# Mutating a minibinder against a molybdopterin-guanine dinucleotide biosynthesis adapter protein

The surface this binder covers is made mostly of loops, where prolines and other nonpolar side chains lie among lysines, histidines and an asparagine. It belongs to the molybdopterin-guanine dinucleotide biosynthesis adapter protein from Burkholderiales, and the 69-residue minibinder lays two helices against it.

Target sequence: MMHVLGICGGSGSGKTRLAQQLIAALTAQGQTVSVIKHAHHDVDVDTPGKDSWVLRKAGASETVLITAQRWMLIRELEHEQPEPDIHEVLAHIQPCDWVIVEGFKHADLNKIEVWRHSVGKPALYPNDAHVKALITDDVDRLPVASRLPVFSPDDIGALVGWLDAHADLFVYERS

Starting binder: MEEAIKIANDILRVLEHLWDVLQDEKEKAEKEGGSGEYIKRIEELQEMLFEAHNPMAVVLQKLEELREQ

A model of the two together, with the target as the first chain:
Amino acid sequence: MMHVLGICGGSGSGKTRLAQQLIAALTAQGQTVSVIKHAHHDVDVDTPGKDSWVLRKAGASETVLITAQRWMLIRELEHEQPEPDIHEVLAHIQPCDWVIVEGFKHADLNKIEVWRHSVGKPALYPNDAHVKALITDDVDRLPVASRLPVFSPDDIGALVGWLDAHADLFVYERS
Amino acid sequence: MEEAIKIANDILRVLEHLWDVLQDEKEKAEKEGGSGEYIKRIEELQEMLFEAHNPMAVVLQKLEELREQ
Repeated sequence: MMHVLGICGGSGSGKTRLAQQLIAALTAQGQTVSVIKHAHHDVDVDTPGKDSWVLRKAGASETVLITAQRWMLIRELEHEQPEPDIHEVLAHIQPCDWVIVEGFKHADLNKIEVWRHSVGKPALYPNDAHVKALITDDVDRLPVASRLPVFSPDDIGALVGWLDAHADLFVYERS
Repeated sequence: MEEAIKIANDILRVLEHLWDVLQDEKEKAEKEGGSGEYIKRIEELQEMLFEAHNPMAVVLQKLEELREQ
């Protein structure tokens, strides 16, 4: 059974570190974990000057690199073509126990919010029902009292235990 | 009361969106070597939006409490 967990939070909130810790903890339990990251900047994910990069820059619409250890596919999006939505991306994910989604904060996925007052980003949980837990050390700085579970970013075990107990909130069924 | 709650939610969403638009401007300026003063002014606007969002979140919570009465 596949579970999908969104992680949202501002730059500098610690959300990437939290994702790293979650992946490590879940895999240490013997679970398989995949990751989706939504980036909104134009970035080349392959190494400039290498053969695959050169061929892609020459105009290949899809580039596949295969080694004995891993493979990857890069698909160029056509000008004016919309980005795939989260459900389209999830359809390409092989069966696994958990998919961690960093980004897509407005998608219809249940998520956890990493929040740090010093980042100065408005909290989403007051008006986003898909936020199911808060990850913060700044409980006393929250804009409204939380009705959600609150975990310290330094206590990954508590968060993992909660995810295990409430995994039903994150069940993803392909349609 | 449902209209008031809807409006409060919309206000929060618009404030969040404006904060995000300014974040995109800030990140663009940082990558293009924009002036530190320009970036600082964007950060000041984001702080003002953050401060405006907090009391509005309280308003939404209180409106929901009134509806439950």

All structures and binding effects here come from computation, not from laboratory measurement. Each mutant is made from the working design, the best so far, and is compared with it.

## Q61A

Gln61, in the binder's second helix, rests against the target's Val144. Here is the prediction for Q61A: binding is sharply down. The mutant has no reliable pose on the target and is dropped. Glutamine is polar at its tip, but its methylene groups can cover a nonpolar neighbor, and alanine is probably too short to do so.

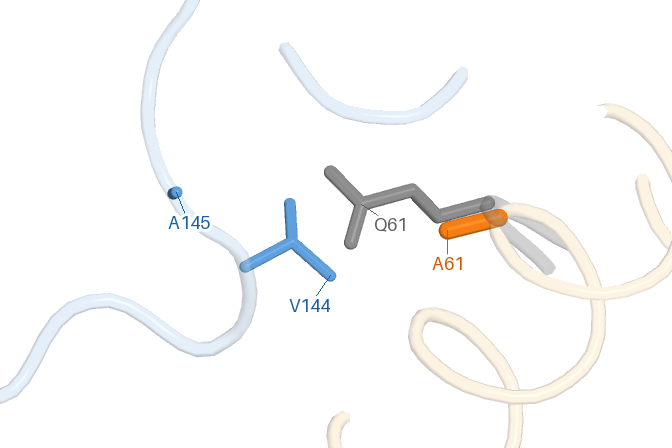
Q61A near Val144 and Ala145, overlaid on the earlier pose, with the old side chain gray, the new one orange and target residues blue. Here and below, any dashes link polar atoms that lie close in one sampled model; the text counts only contacts that most of the models share.

## L45A and Q61A

This mutant pairs the shortening of Gln61, the partner of the target's Val144, with that of Leu45, a second-helix residue without lasting target contact. When introduced together, the mutations are predicted to impair binding severely. Again no dependable pose emerges. Q61A does this alone, so we learn little about Leu45.

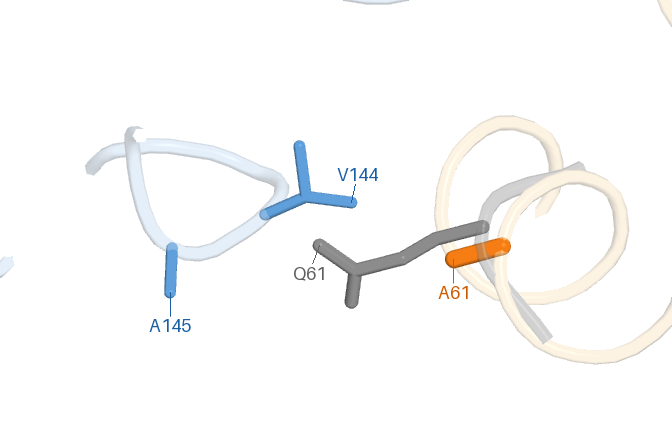
Q61A from the double mutant, overlaid on the earlier pose beside Val144 and Ala145.

## E68A

Glu68, at the end of the second helix, only grazes the target's Arg147. Following E68A, predicted binding is essentially unaltered. Alanine has no lasting contact, suggesting that this peripheral pairing of charges contributes little. The working design stays as it is.

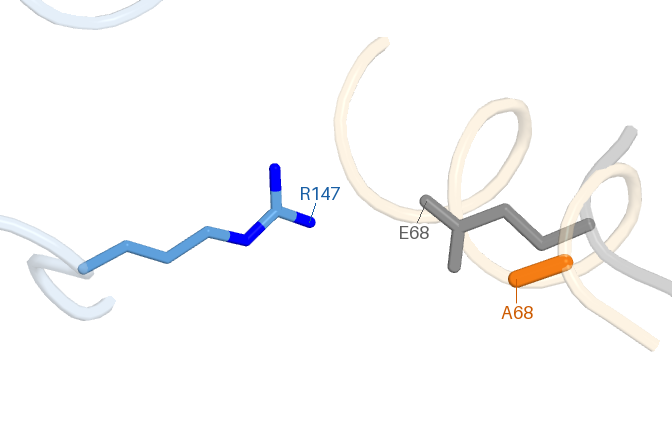
E68A beside the target's Arg147.

## F50V

Phe50, in the second helix, lies against the target's Trp115, His117, Gly120, Lys121 and Pro122. The F50V mutant shows reduced binding in the model. Valine keeps only Lys121 and Pro122, and the binder's Glu16 also loses touch with the target's Leu124. A short, branched side chain apparently cannot span the patch that the ring covers.

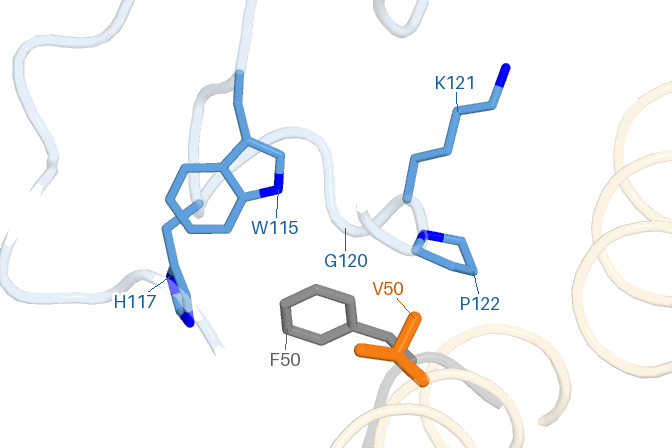
F50V with the target's Trp115, His117, Gly120, Lys121 and Pro122.

## A57L

Ala57, further along that helix, sits against the target's Pro126. A57L versus the working design: much weaker, by prediction. The model finds no convincing placement for the binder. Where a methyl group already reaches the target, leucine likely pushes the surfaces apart.

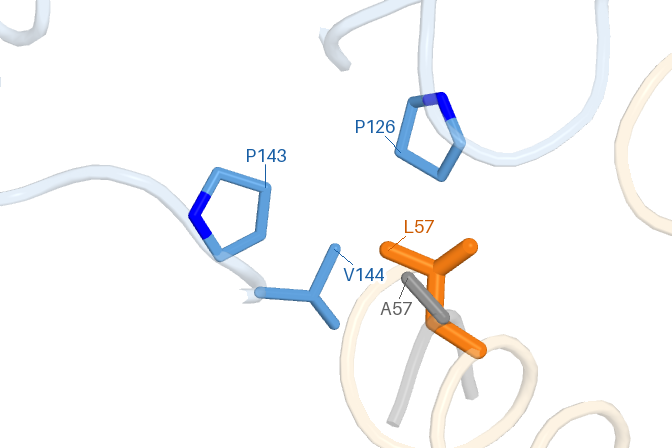
A57L with the target's Pro126, Pro143 and Val144.

## K40R

Lys40, in the second helix, has no persistent contact with the target. The K40R mutant is expected to engage the target about as strongly as the working design does. Arginine keeps the positive charge and likewise finds no partner, so the mutation is not adopted.

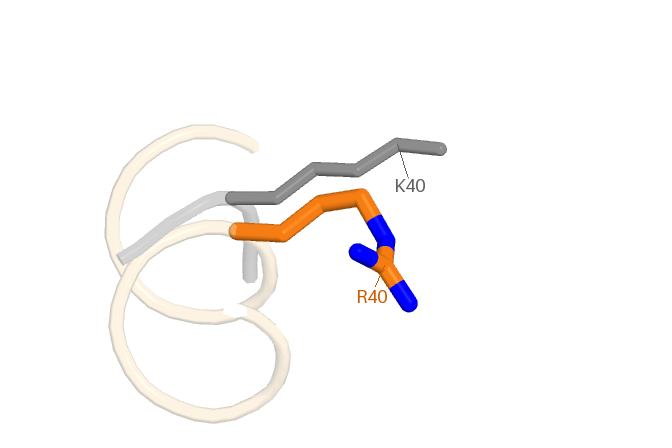
K40R, with no target residue close enough to draw.

## W19Q

Trp19, in the first helix, hydrogen-bonds to the backbone of the target's Gly120 and lies against Gly120, Lys121 and Pro122. The computed call for W19Q: binding is far down. No trustworthy pose remains. Glutamine can donate a hydrogen bond too, but it lacks the broad indole ring, which probably both covers the loop and holds the donor in place.

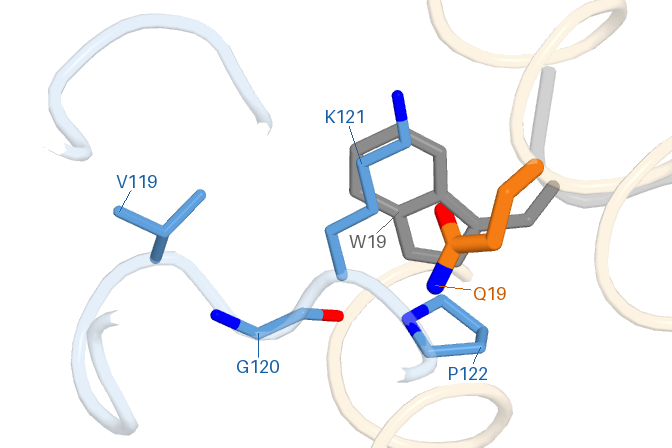
W19Q overlaid on the earlier pose, near Val119, Gly120, Lys121 and Pro122.

## H53Q

His53, in the second helix, touches the target's Pro122. In this binder, H53Q has no appreciable effect on predicted binding. Glutamine keeps Pro122, reaches Pro143 and hydrogen-bonds to the backbone of Ala123. Elsewhere, the binder's Arg13 gains packing and a hydrogen bond with the target's His106, and its Glu16 forms a salt bridge with Lys105. The added contacts bring no gain, perhaps because these polar groups must give up water to make them. His53 stays.

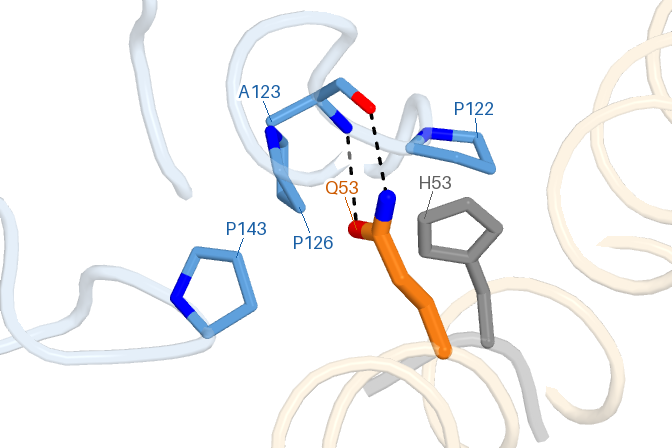
H53Q with the target's Pro122, Ala123, Pro126 and Pro143.

## E16T and E47K

Glu16, in the first helix, leans on the target's Leu124, while Glu47, in the second, has no stable target contact. Following E16T and E47K, modelled binding is enhanced, and this mutant becomes the working design. Thr16 only brushes Pro122 and Leu124, and Lys47 finds no partner. Taking a carboxylate away from a nonpolar patch may help, as may the shift in charge, but neither mutation is tested alone.

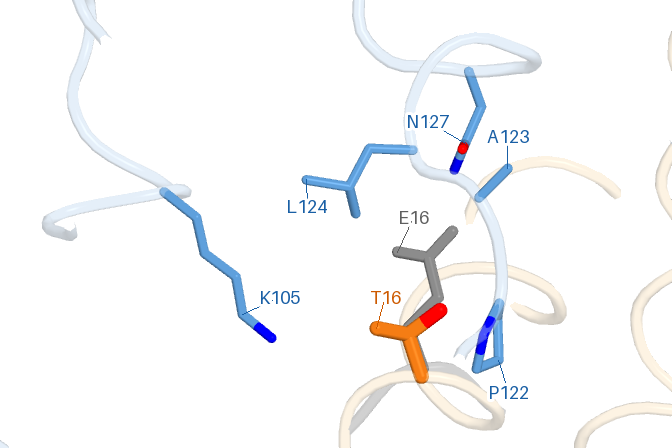
E16T with the target's Lys105, Pro122, Ala123, Leu124 and Asn127.

## P55A

Pro55 lies within the second helix and makes no lasting contact with the target. The P55A mutant shows improved predicted binding and is carried forward. Alanine makes no contact either, and two are lost: the salt bridge from the binder's Asp20 to the target's Lys121, and the packing of its Leu60 on Asn127. Contacts therefore do not explain the gain. Proline lacks the amide hydrogen that a helix needs, so alanine plausibly steadies the helix carrying Phe50, Ala57 and Gln61.

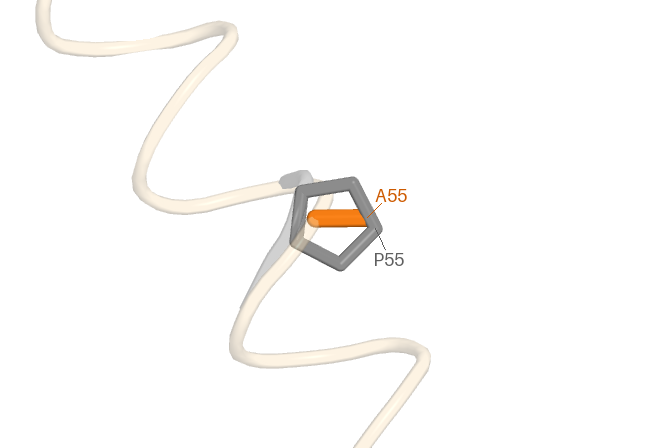
P55A, with no target residue near enough to show.

## W19N and D20Y

In the first helix, Trp19 holds the target's loop from Gly120 to Pro122, and Asp20 forms a salt bridge with its Lys105. W19N with D20Y versus the working design: predicted to be far weaker. The complex has no reliable pose. Losing the indole could be enough, judging by W19Q, so the cost of replacing Asp20 remains unknown.

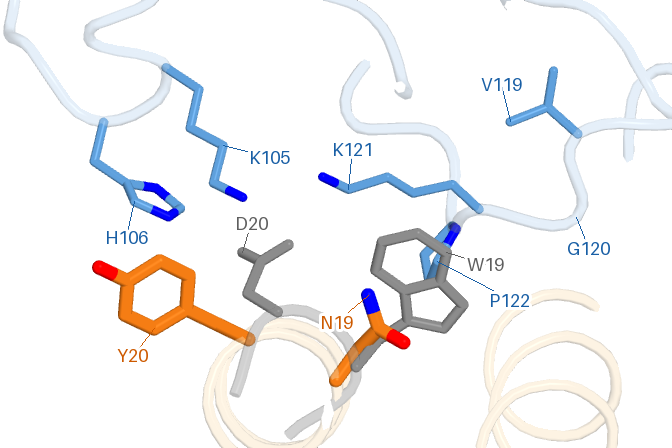
W19N and D20Y with the target's Lys105, His106, Val119, Gly120, Lys121 and Pro122.

## F50M

The binder's Phe50 still spans the target's Trp115, His117 and Gly120 to Pro122. The F50M mutant is computed to engage the target much less strongly than the working design does. Methionine touches only Gly120 and Pro122, although the binder's Leu60 regains Asn127. Like valine, it misses Trp115 and His117, which suggests that the site needs a flat aromatic ring as well as hydrophobicity.

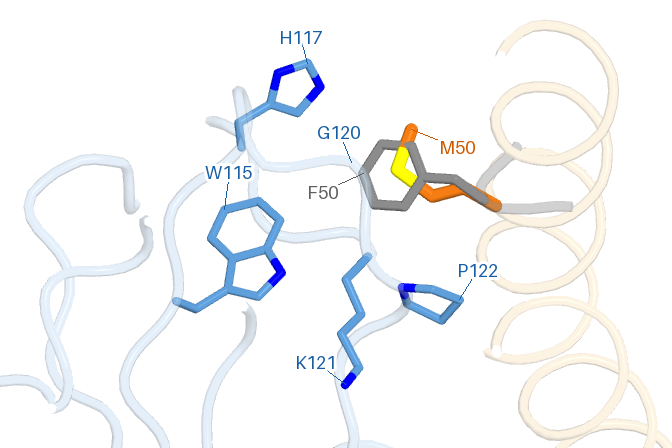
F50M with the target's Trp115, His117, Gly120, Lys121 and Pro122.

## M56E

Met56, in the second helix, has no regular partner on the target. Here is the prediction for M56E: binding is flat. Glutamate makes no lasting contact either, which probably explains why a charge is tolerated. Met56 is retained.

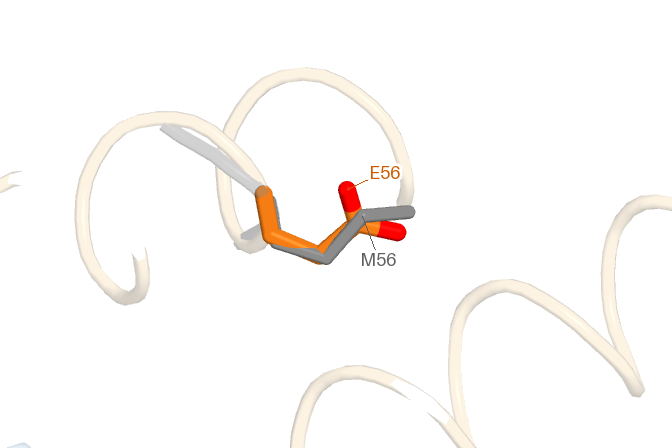
M56E, with no target residue within drawing range.

## R13Q and A57I

Arg13, in the first helix, just skims the target's Asn127, and Ala57 rests on Pro126. Introduced together, R13Q and A57I are predicted to impair binding. Gln13 has no stable contact, while Ile57 touches Pro126, Pro143 and Val144. Crowding at position 57 would fit the leucine result despite these extra contacts, but R13Q may share the blame.

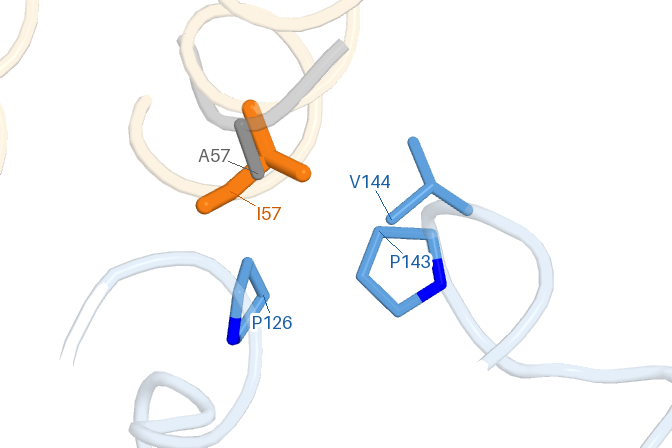
A57I with the target's Pro126, Pro143 and Val144.

## E3R

Glu3, near the start of the first helix, makes no sustained contact with the target. Following E3R, expected binding is about the same. Arginine also has no partner, so the charge reversal seems to go unfelt and is not kept.

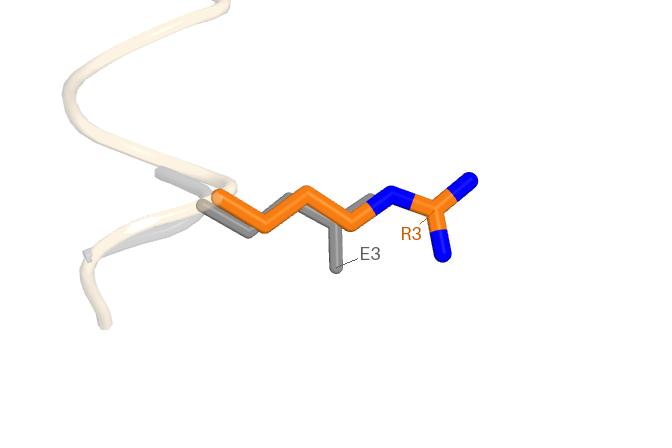
E3R, with no target residue close enough to include.

## R13N

The binder's Arg13 makes only glancing contact with the target's Asn127. The R13N mutant shows improved binding in the prediction and becomes the working design. Asn13 hydrogen-bonds to Asn127, and the binder's Asn9, one turn away, gains a hydrogen bond to the same residue. Amides can both donate and accept, and asparagine's short reach may position its amide better than the longer glutamine's, which makes no lasting contact.

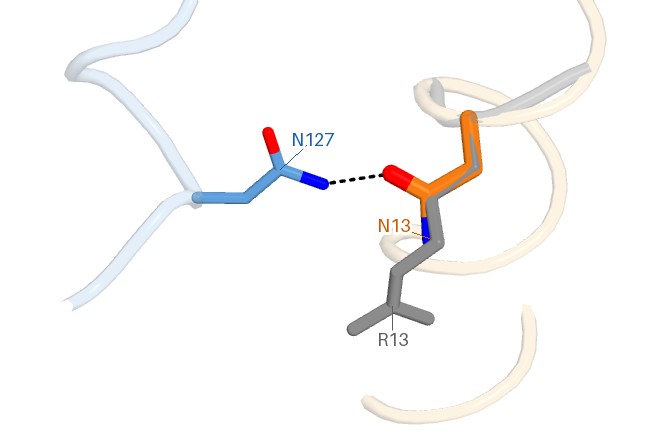
R13N beside the target's Asn127.

## What the target wants from a binder

The best design carries R13N, E16T, E47K and P55A. It has a confidently modelled interface and is predicted to bind far better than the starting binder.

Final binder: MEEAIKIANDILNVLTHLWDVLQDEKEKAEKEGGSGEYIKRIEELQKMLFEAHNAMAVVLQKLEELREQ

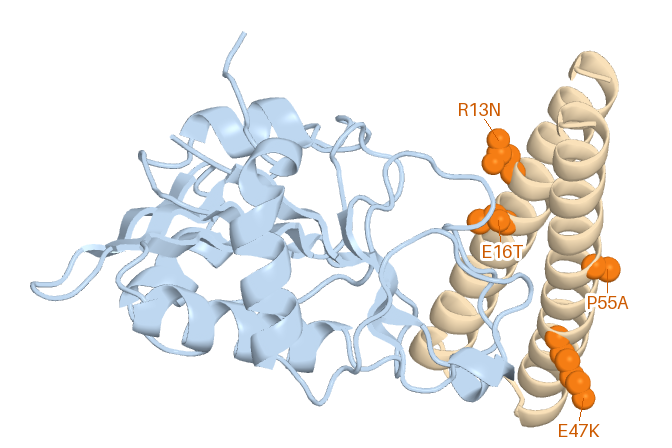
The final complex, with the target pale blue, the binder pale orange and the side chains that differ from the start as orange spheres.

The predictions favor two aromatic anchors on the target's loop from Gly120 to Pro122: tryptophan at binder position 19, which also hydrogen-bonds to the backbone, and phenylalanine at 50, which extends to Trp115 and His117. Along the second helix, they favor a small residue at 57 against Pro126 and glutamine's reach at 61 against Val144. Position 53 accepts histidine or glutamine, and the untested Asn54 and Val58 cover Pro143 and Val144.

Around the target's Asn127, the models favor short amides, with the binder's Asn9 and Asn13 hydrogen-bonding and Leu12 packing alongside. The binder's Asp20 and Glu68 form salt bridges with Lys105 and Arg147, though the first is never tested alone and the second residue is dispensable in the starting binder. Thr16 and Lys47 are favored as a pair, while positions 3, 40 and 56 appear indifferent to the changes tried.

The predictions argue against nonaromatic replacements at 19 or 50, bulk at 57, alanine at 61 and a helix-interrupting proline at 55. They also caution against choosing a mutation simply because it adds contacts.